# Fitting a minibinder to the loops of a pentapeptide repeat protein

An arginine sits right beside a glutamate in one loop of our target, putting opposite charges side by side. The target is a pentapeptide repeat-containing protein from an unclassified Streptomyces, possibly just one domain of it, and the binder is a helical miniprotein of 65 residues.

Target sequence: MPNGPISPGADLTRASLVRANLDDAVLRGAVLDGADLVKASLYGVDASAASLRGTCLMGASLIDVDFRGSDLSQAIVRENTFKVTVDETTNFTGMSGTLFGPVQLITQEGKKEINGTELERWLRKLEGNVQVLERRG

Starting binder: MSPNDTARAEARALAQEYAALLKRGEMTRHEMGAKVAPKLDEVERAGGDPDVYLDAHYDELDLNQ

Folding the sequences together gives this model.
Amino acid sequence: MPNGPISPGADLTRASLVRANLDDAVLRGAVLDGADLVKASLYGVDASAASLRGTCLMGASLIDVDFRGSDLSQAIVRENTFKVTVDETTNFTGMSGTLFGPVQLITQEGKKEINGTELERWLRKLEGNVQVLERRG
Amino acid sequence: MSPNDTARAEARALAQEYAALLKRGEMTRHEMGAKVAPKLDEVERAGGDPDVYLDAHYDELDLNQ
Repeated sequence: MPNGPISPGADLTRASLVRANLDDAVLRGAVLDGADLVKASLYGVDASAASLRGTCLMGASLIDVDFRGSDLSQAIVRENTFKVTVDETTNFTGMSGTLFGPVQLITQEGKKEINGTELERWLRKLEGNVQVLERRG
Repeated sequence: MSPNDTARAEARALAQEYAALLKRGEMTRHEMGAKVAPKLDEVERAGGDPDVYLDAHYDELDLNQ
């Protein structure tokens, strides 16, 4: 785990955070554009308003991440459990790959859980190029 | 060779190549990630474990810093 200096507003542009343990970190407003987060653990991270343009998230743990107002454009995902919080300002443009829901969507009318085909259609309307996977039995 | 043995060998060979490109500034980590992603699909189709590829690739990358 990175000790200490990851803080709100931090500039981690193109940082190598491969396998980093960032659980419960506060990255509000941080800049992680082009960062490599392959297999990193981000359980419980506050990434609200963070910029994560073009990040590599393959193999990362994303459970309970707050992505409200964040920029995930061009991020690369693969089979992540994307059990995260987003809002209508979260930017998914050009995000690519595959993921599992569910997602908690915060709107003026409250909180809505979306998953499966509904989640995939919603992401594609926002120009996310993502396939939402379902568990197989 | 098992699918996982094949995956490890390919992952290490490409990581050595990409490490050199990264050091020279000729490749970004985003660009590398975009090339690695379809490799994981290939590994899975061959009956291997994509995590085995990822581990081997990024372990090798670290050794070649």

All structures and binding outcomes here are computed, not measured.

The binder's second helix (including positions 29 to 44) faces target D36, M58, I76 and that charged pair, R78 and E79. Its third (including 50 to 62) faces target V18, R19, V38 and K39. Each round makes a few swaps in the parent, the best design so far. Residues belong to the binder unless marked as the target's.

## Round 1: H to L at position 30, E to K at position 44

How do these swaps alter the way the binder recognises the target?

Result: Predicted recognition worsens sharply. H30 hydrogen-bonds to the backbone of target G54 and rests against target Q74 and I76. Leucine cannot make that bond and also loses target Q74, a plausible cost. K44 trades a salt bridge with target R78 for one with target E79.

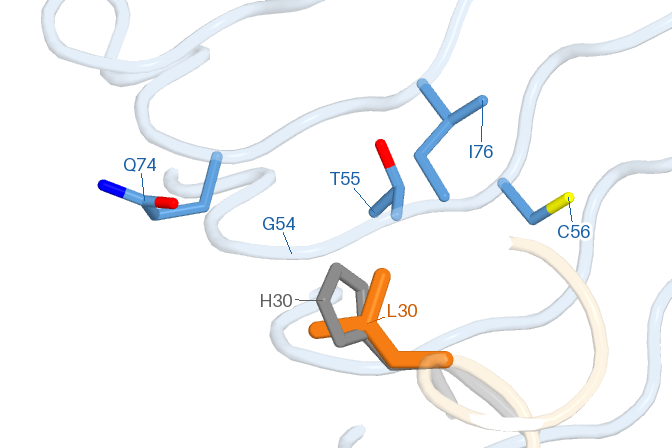
Position 30 changes from H (gray, old) to L (orange, new) near target G54, Q74 and I76 (blue). Throughout, dashed lines are the polar contacts of just the one model drawn; the text counts only contacts that most of the models share.

## Round 2: A to K at position 34, E to K at position 44, D to E at position 62

What does this trio do to affinity?

Result: Nothing meaningful; predicted affinity holds steady. K34 leans on target I76 and hydrogen-bonds to target S96, while E62 loses a faint contact with target R19. K44 again pairs with target E79 but sits near the like-charged target R78, so gains and costs may cancel. The parent stays.

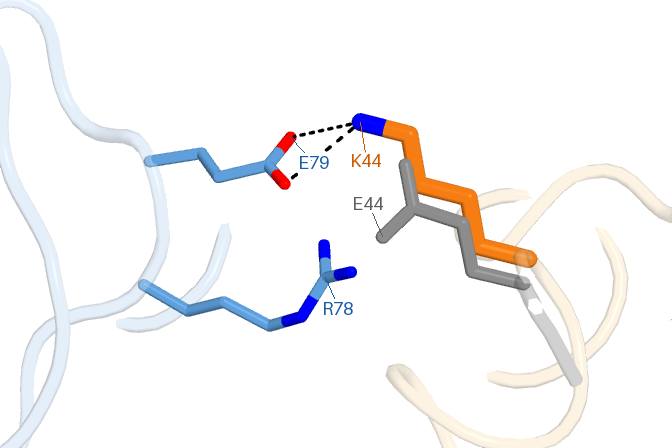
E to K at position 44, with target R78 and E79.

## Round 3: M to N at position 32, D to W at position 55, Y to I at position 58

What's the effect on binding?

Result: Negative, and heavily so, in the prediction. No reliable bound structure emerges. The swaps remove D55's salt bridges to target R19 and K39 and the Y58 ring that covers target V18 and V38; either could matter. M32 only grazed target D36.

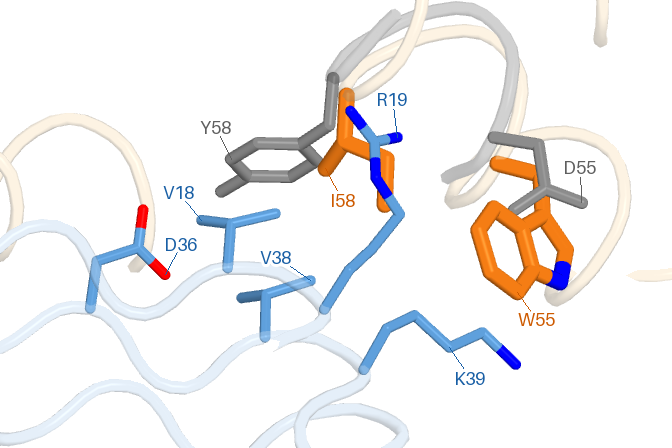
Y to I at position 58 and D to W at position 55, with target V18, R19, V38 and K39.

## Round 4: R to Y at position 29, E to S at position 44

How does recognition respond?

Result: Modelled recognition is essentially unchanged. The salt bridges from R29 to target D36 and from E44 to target R78 both go. Perhaps in compensation, Y29 spreads over target R14, S16 and D36, and Y58 gains a hydrogen bond to target D36. The parent is retained.

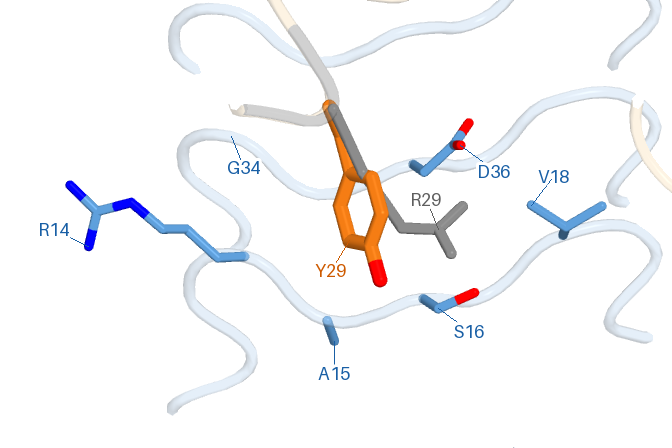
R to Y at position 29, with target R14, S16 and D36.

## Round 5: M to L at position 32, D to Y at position 41, D to E at position 59

What happens to affinity?

Result: Predicted affinity falls steeply. D41 bridges to target R78 and D59 to target R19, but their replacements only brush those arginines, and L32 makes no lasting contact. E59 keeps its charge, so reach may matter too.

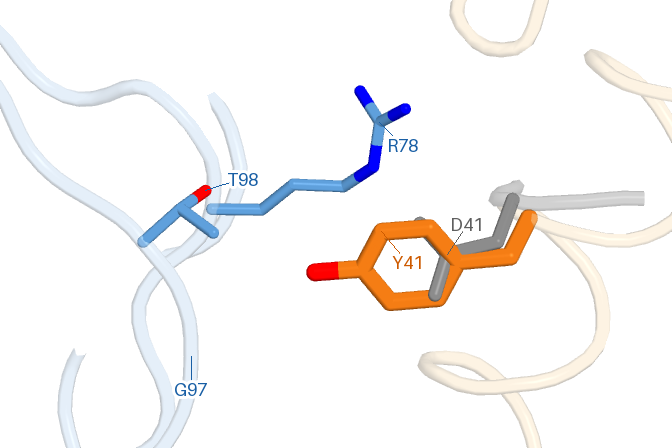
D to Y at position 41, with target R78, G97 and T98.

## Round 6: A to M at position 34, L to Y at position 40, E to K at position 44

How is binding affected?

Result: Positively, as modelled. M34 settles onto target I76, which alanine hardly reached. Y40 keeps leucine's contact with target R78 and adds packing and a hydrogen bond to target E79, which K44 now pairs with as well. L54 gains target M58, while P50 leaves target R78. The credit cannot be divided, and all three swaps enter the new parent.

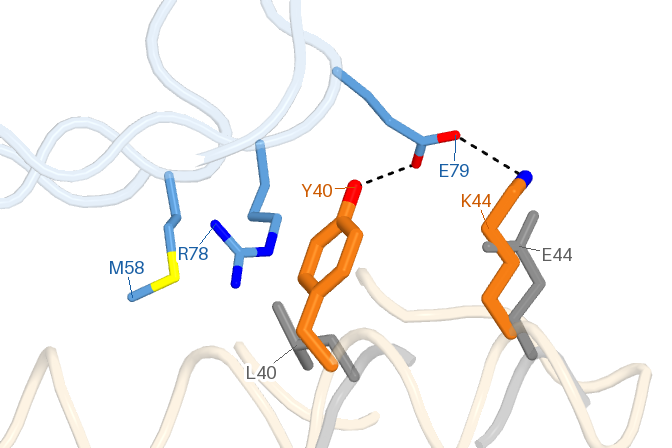
L to Y at position 40 and E to K at position 44, with target M58, R78 and E79.

## Round 7: K to H at position 44, D to S at position 51, D to I at position 55

How do these swaps alter recognition?

Result: Predicted recognition is much worse. H44 offers target E79 a hydrogen bond in place of a salt bridge. S51 loses a faint contact with target K39, and I55 touches that lysine but cannot pair with it or target R19. Lost charge pairing is the likely cost.

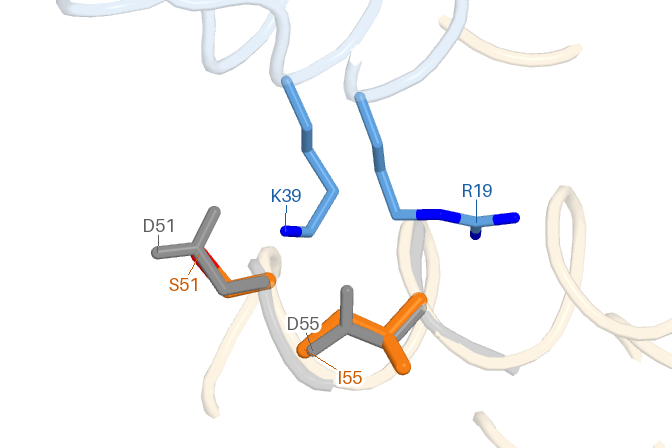
D to I at position 55 and D to S at position 51, with target R19 and K39.

## Round 8: M to D at position 34, L to S at position 54

What does this pair do to affinity?

Result: It greatly lowers predicted affinity, leaving no dependable docking. In the parent, M34 covers target I76 and L54 nestles among target V38, K39 and M58. Short polar side chains probably serve these greasy surfaces poorly.

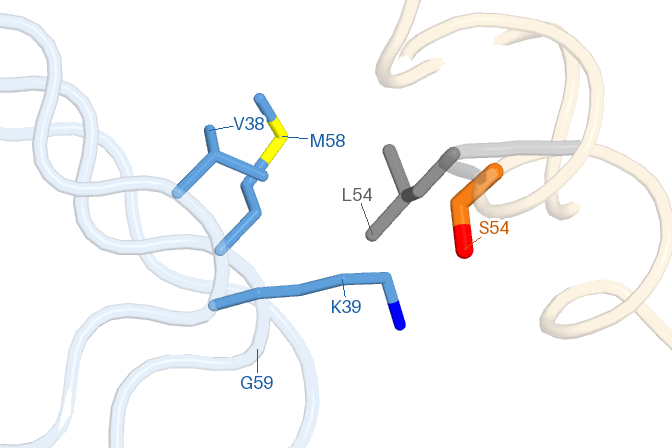
L to S at position 54, with target V38, K39 and M58.

## Round 9: A to G at position 37, K to R at position 44

What's the effect on binding?

Result: Positive, by prediction. A37 only skimmed target M58, I76 and R78, whereas G37 hydrogen-bonds to target R78 through its backbone. Dropping the methyl group may let the arginine approach the helix. R44 preserves the salt bridge to target E79. Neither swap is tested alone, and both pass into the new parent.

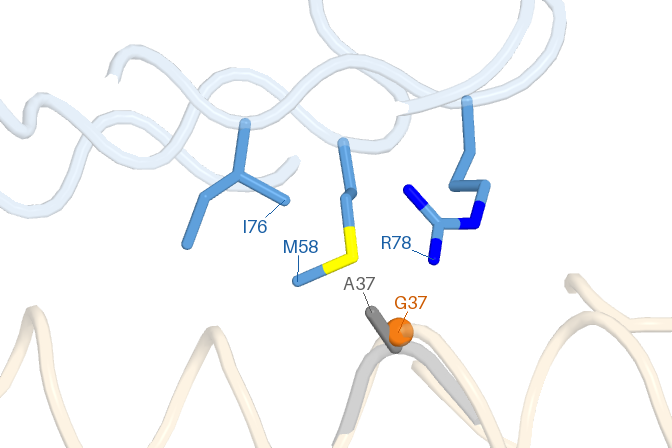
A to G at position 37, with target M58, I76 and R78.

## Round 10: R to K at position 29, D to E at position 41, R to E at position 44

How does the binder recognise the target now?

Result: Far less well, in the model. K29 touches target D36 without a salt bridge, E41 lets go of target R78, and E44 puts negative charge beside target E79. Y40's hydrogen bond goes too. Even the swaps that conserve charge lose their pairings.

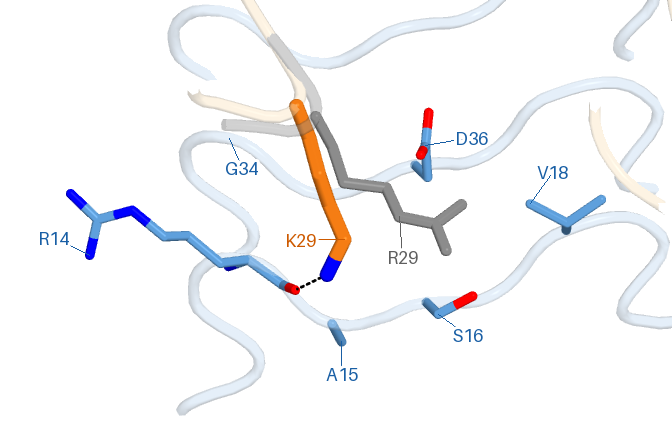
R to K at position 29, with target S16, G34 and D36.

## Round 11: Y to L at position 58, D to F at position 59

What do these swaps do to affinity?

Result: They lower predicted affinity substantially. L58 keeps tyrosine's contacts with target V18 and V38 and adds target R19 and K39, so the contacts reveal no obvious loss there. Suspicion falls on F59, which gives up the salt bridge to target R19 and finds no steady partner.

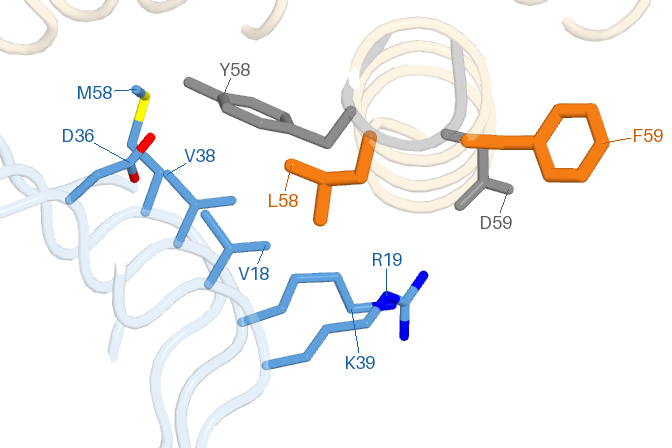
Y to L at position 58 and D to F at position 59, with target V18, R19, V38 and K39.

## Round 12: P to A at position 38, D to P at position 41

Which way does binding move?

Result: Sharply down, as computed. Position 38 just grazes target R78 either way, but P41 abandons the salt bridge to it and may distort the helix. Y40 loses its hydrogen bond, and H30's shifts from target G54 to Q74.

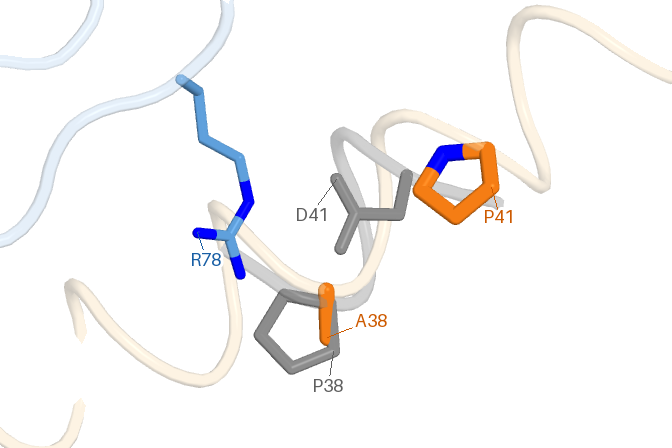
D to P at position 41 and P to A at position 38, with target R78.

## Round 13: H to D at position 30, D to Y at position 59

How is recognition altered?

Result: Predicted recognition suffers badly. D30 leaves histidine's place among target G54, Q74 and I76 to pair with target R14, while Y59 loses target R19. The new salt bridge apparently cannot repay those losses.

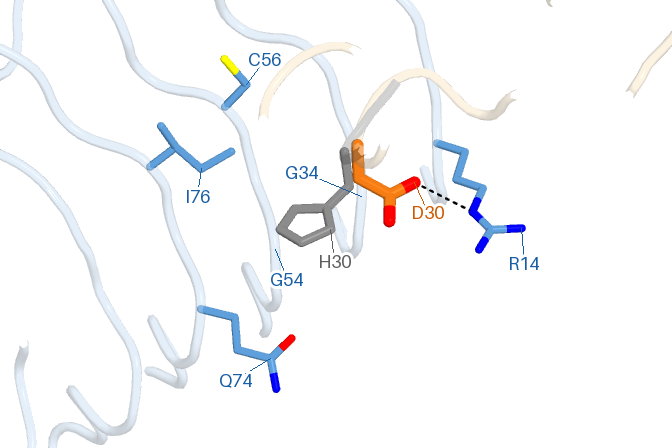
H to D at position 30, with target R14, G54, Q74 and I76.

## Round 14: M to Q at position 34, G to H at position 37, D to E at position 41

Where does this leave affinity?

Result: Much lower by prediction, with no trustworthy complex. Q34 brings polarity to target I76, H37 may crowd the spot where the backbone meets target R78, and E41 lengthens that arginine's acidic partner. Any could contribute.

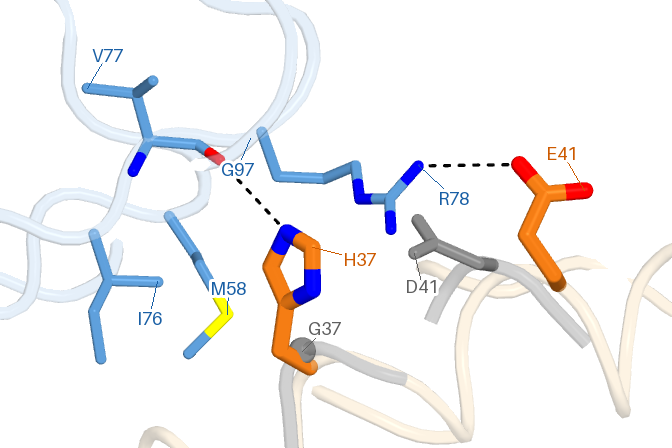
G to H at position 37 and D to E at position 41, with target M58, I76 and R78.

## Round 15: R to S at position 29, H to F at position 30, D to M at position 41

What's the effect on binding, briefly?

Result: Strongly negative in the model, which cannot place the binder with confidence. The side chains that bonded to target D36, G54 and R78 all go at once. Phenylalanine keeps a ring at position 30 but lacks histidine's hydrogen-bonding nitrogens.

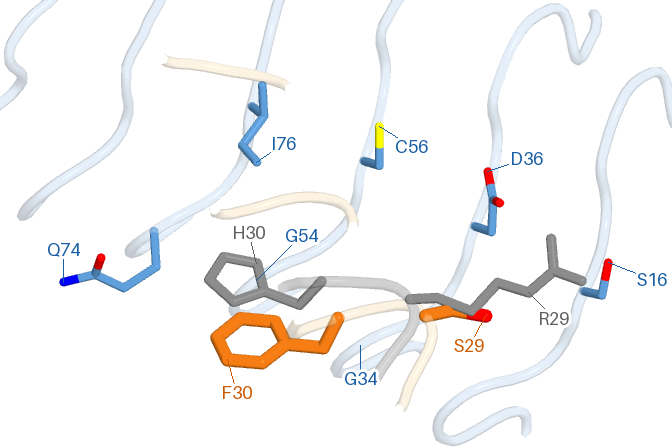
H to F at position 30 and R to S at position 29, with target D36, G54, Q74 and I76.

## Round 16: G to W at position 37, Y to M at position 40, D to W at position 55

How does recognition fare?

Result: Predicted recognition drops steeply, and the binder's placement is uncertain. W37 probably has too little room beside target R78. M40 lacks the hydroxyl for target E79, and W55 lacks the charge for target R19 and K39.

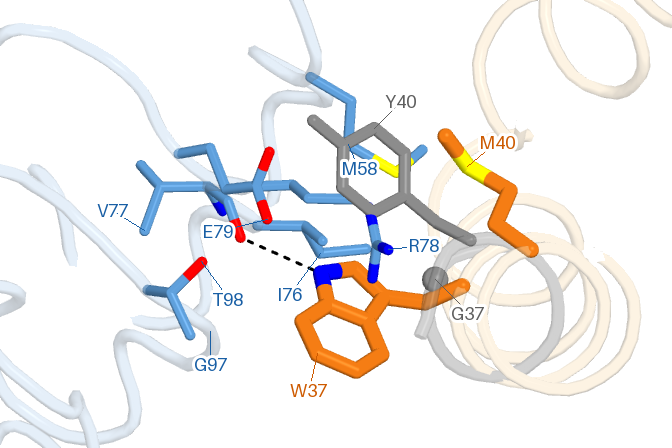
G to W at position 37 and Y to M at position 40, with target M58, R78 and E79.

## Round 17: G to P at position 33, D to E at position 55, D to E at position 59

What do these three do to affinity?

Result: They cut predicted affinity sharply, and no convincing bound arrangement appears. G33 lies lightly against target C56, M58 and I76, where proline could crowd the surface or bend the helix. The longer acids might also misalign with target R19 and K39.

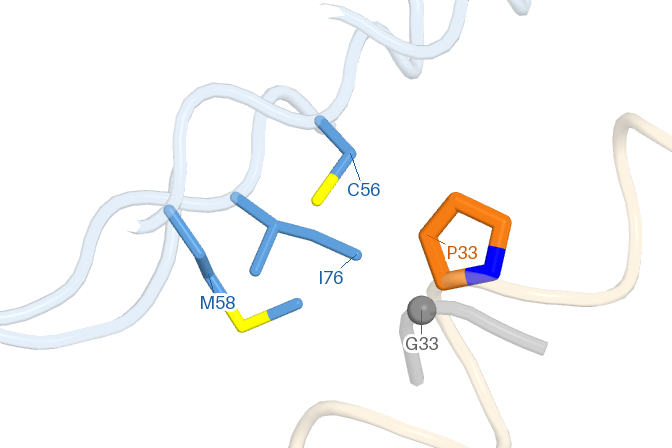
G to P at position 33, with target C56, M58 and I76.

## Round 18: R to P at position 29, R to K at position 44

And the effect on binding here?

Result: Negative in the prediction, though not drastically. K44 still pairs with target E79, so P29 is the likelier cause. It loses the salt bridge to target D36 without the broad packing that tyrosine offered. L54 also slips off target K39.

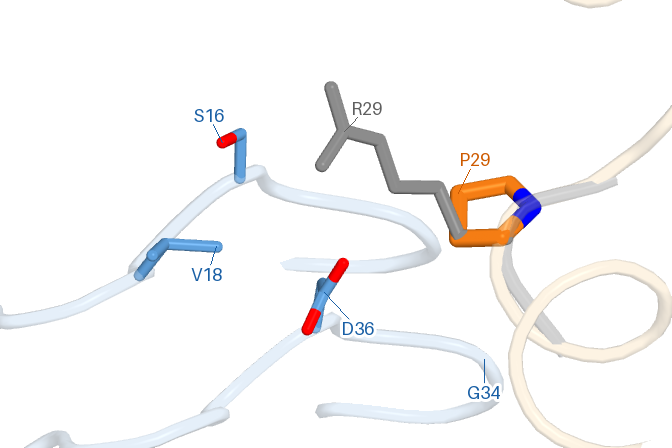
R to P at position 29, with target S16, G34 and D36.

## Round 19: V to L at position 36, Y to W at position 40

How do these swaps change recognition?

Result: Modelled recognition worsens greatly. L36 barely meets target M58, where valine sat snugly. W40 reaches that methionine but loses the hydrogen bond to target E79, and D41 packs less against target R78. The added bulk may disturb the fit, despite new contacts along the third helix.

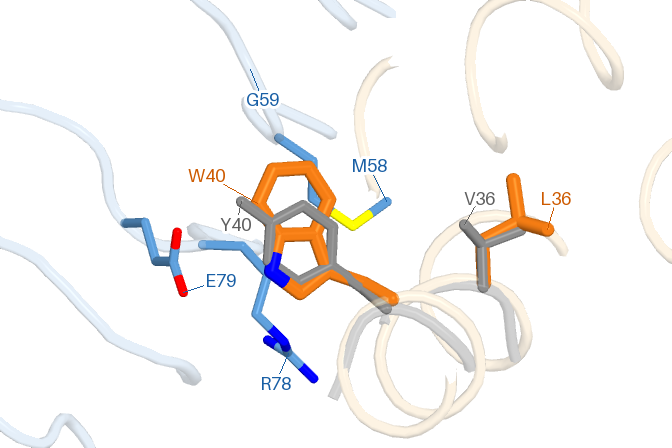
Y to W at position 40 and V to L at position 36, with target M58, R78 and E79.

## The best design

Round 9 gives the best design, predicted to bind better than the start and with a confidently modelled interface. It carries A to M at position 34, A to G at position 37, L to Y at position 40 and E to R at position 44.

Final binder: MSPNDTARAEARALAQEYAALLKRGEMTRHEMGMKVGPKYDEVRRAGGDPDVYLDAHYDELDLNQ

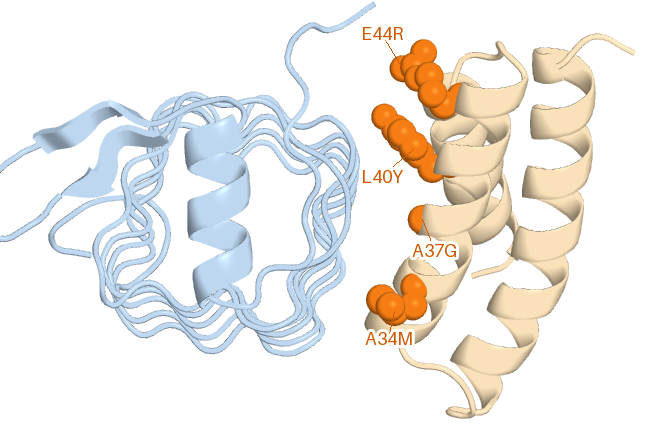
The whole final complex, with the target pale blue, the binder pale orange and the changed side chains as orange spheres.

## What this target wants

Because swaps always come in groups, single-position preferences are inferences. Around target R78 and E79, the predictions favor glycine at 37 to expose the backbone, tyrosine at 40 to pack and hydrogen-bond, aspartate at 41 and a positive side chain at 44.

They also favor moderate hydrophobic side chains in the middle: M34 on target I76, and V36 and L54 on target M58. H30 holds the backbone of target G54, and R29 pairs with target D36, though tyrosine appears tolerable at 29. On the third helix, Y58 covers target V18 and V38, while aspartates at 51, 55 and 59 meet target K39 and R19.

The predictions argue against bulk at 37, a small polar residue at 54, new prolines along the second helix, and replacing H30. Above all, they favor keeping the aspartates at 41, 55 and 59: every design that changes one, even to glutamate, is predicted to bind far worse.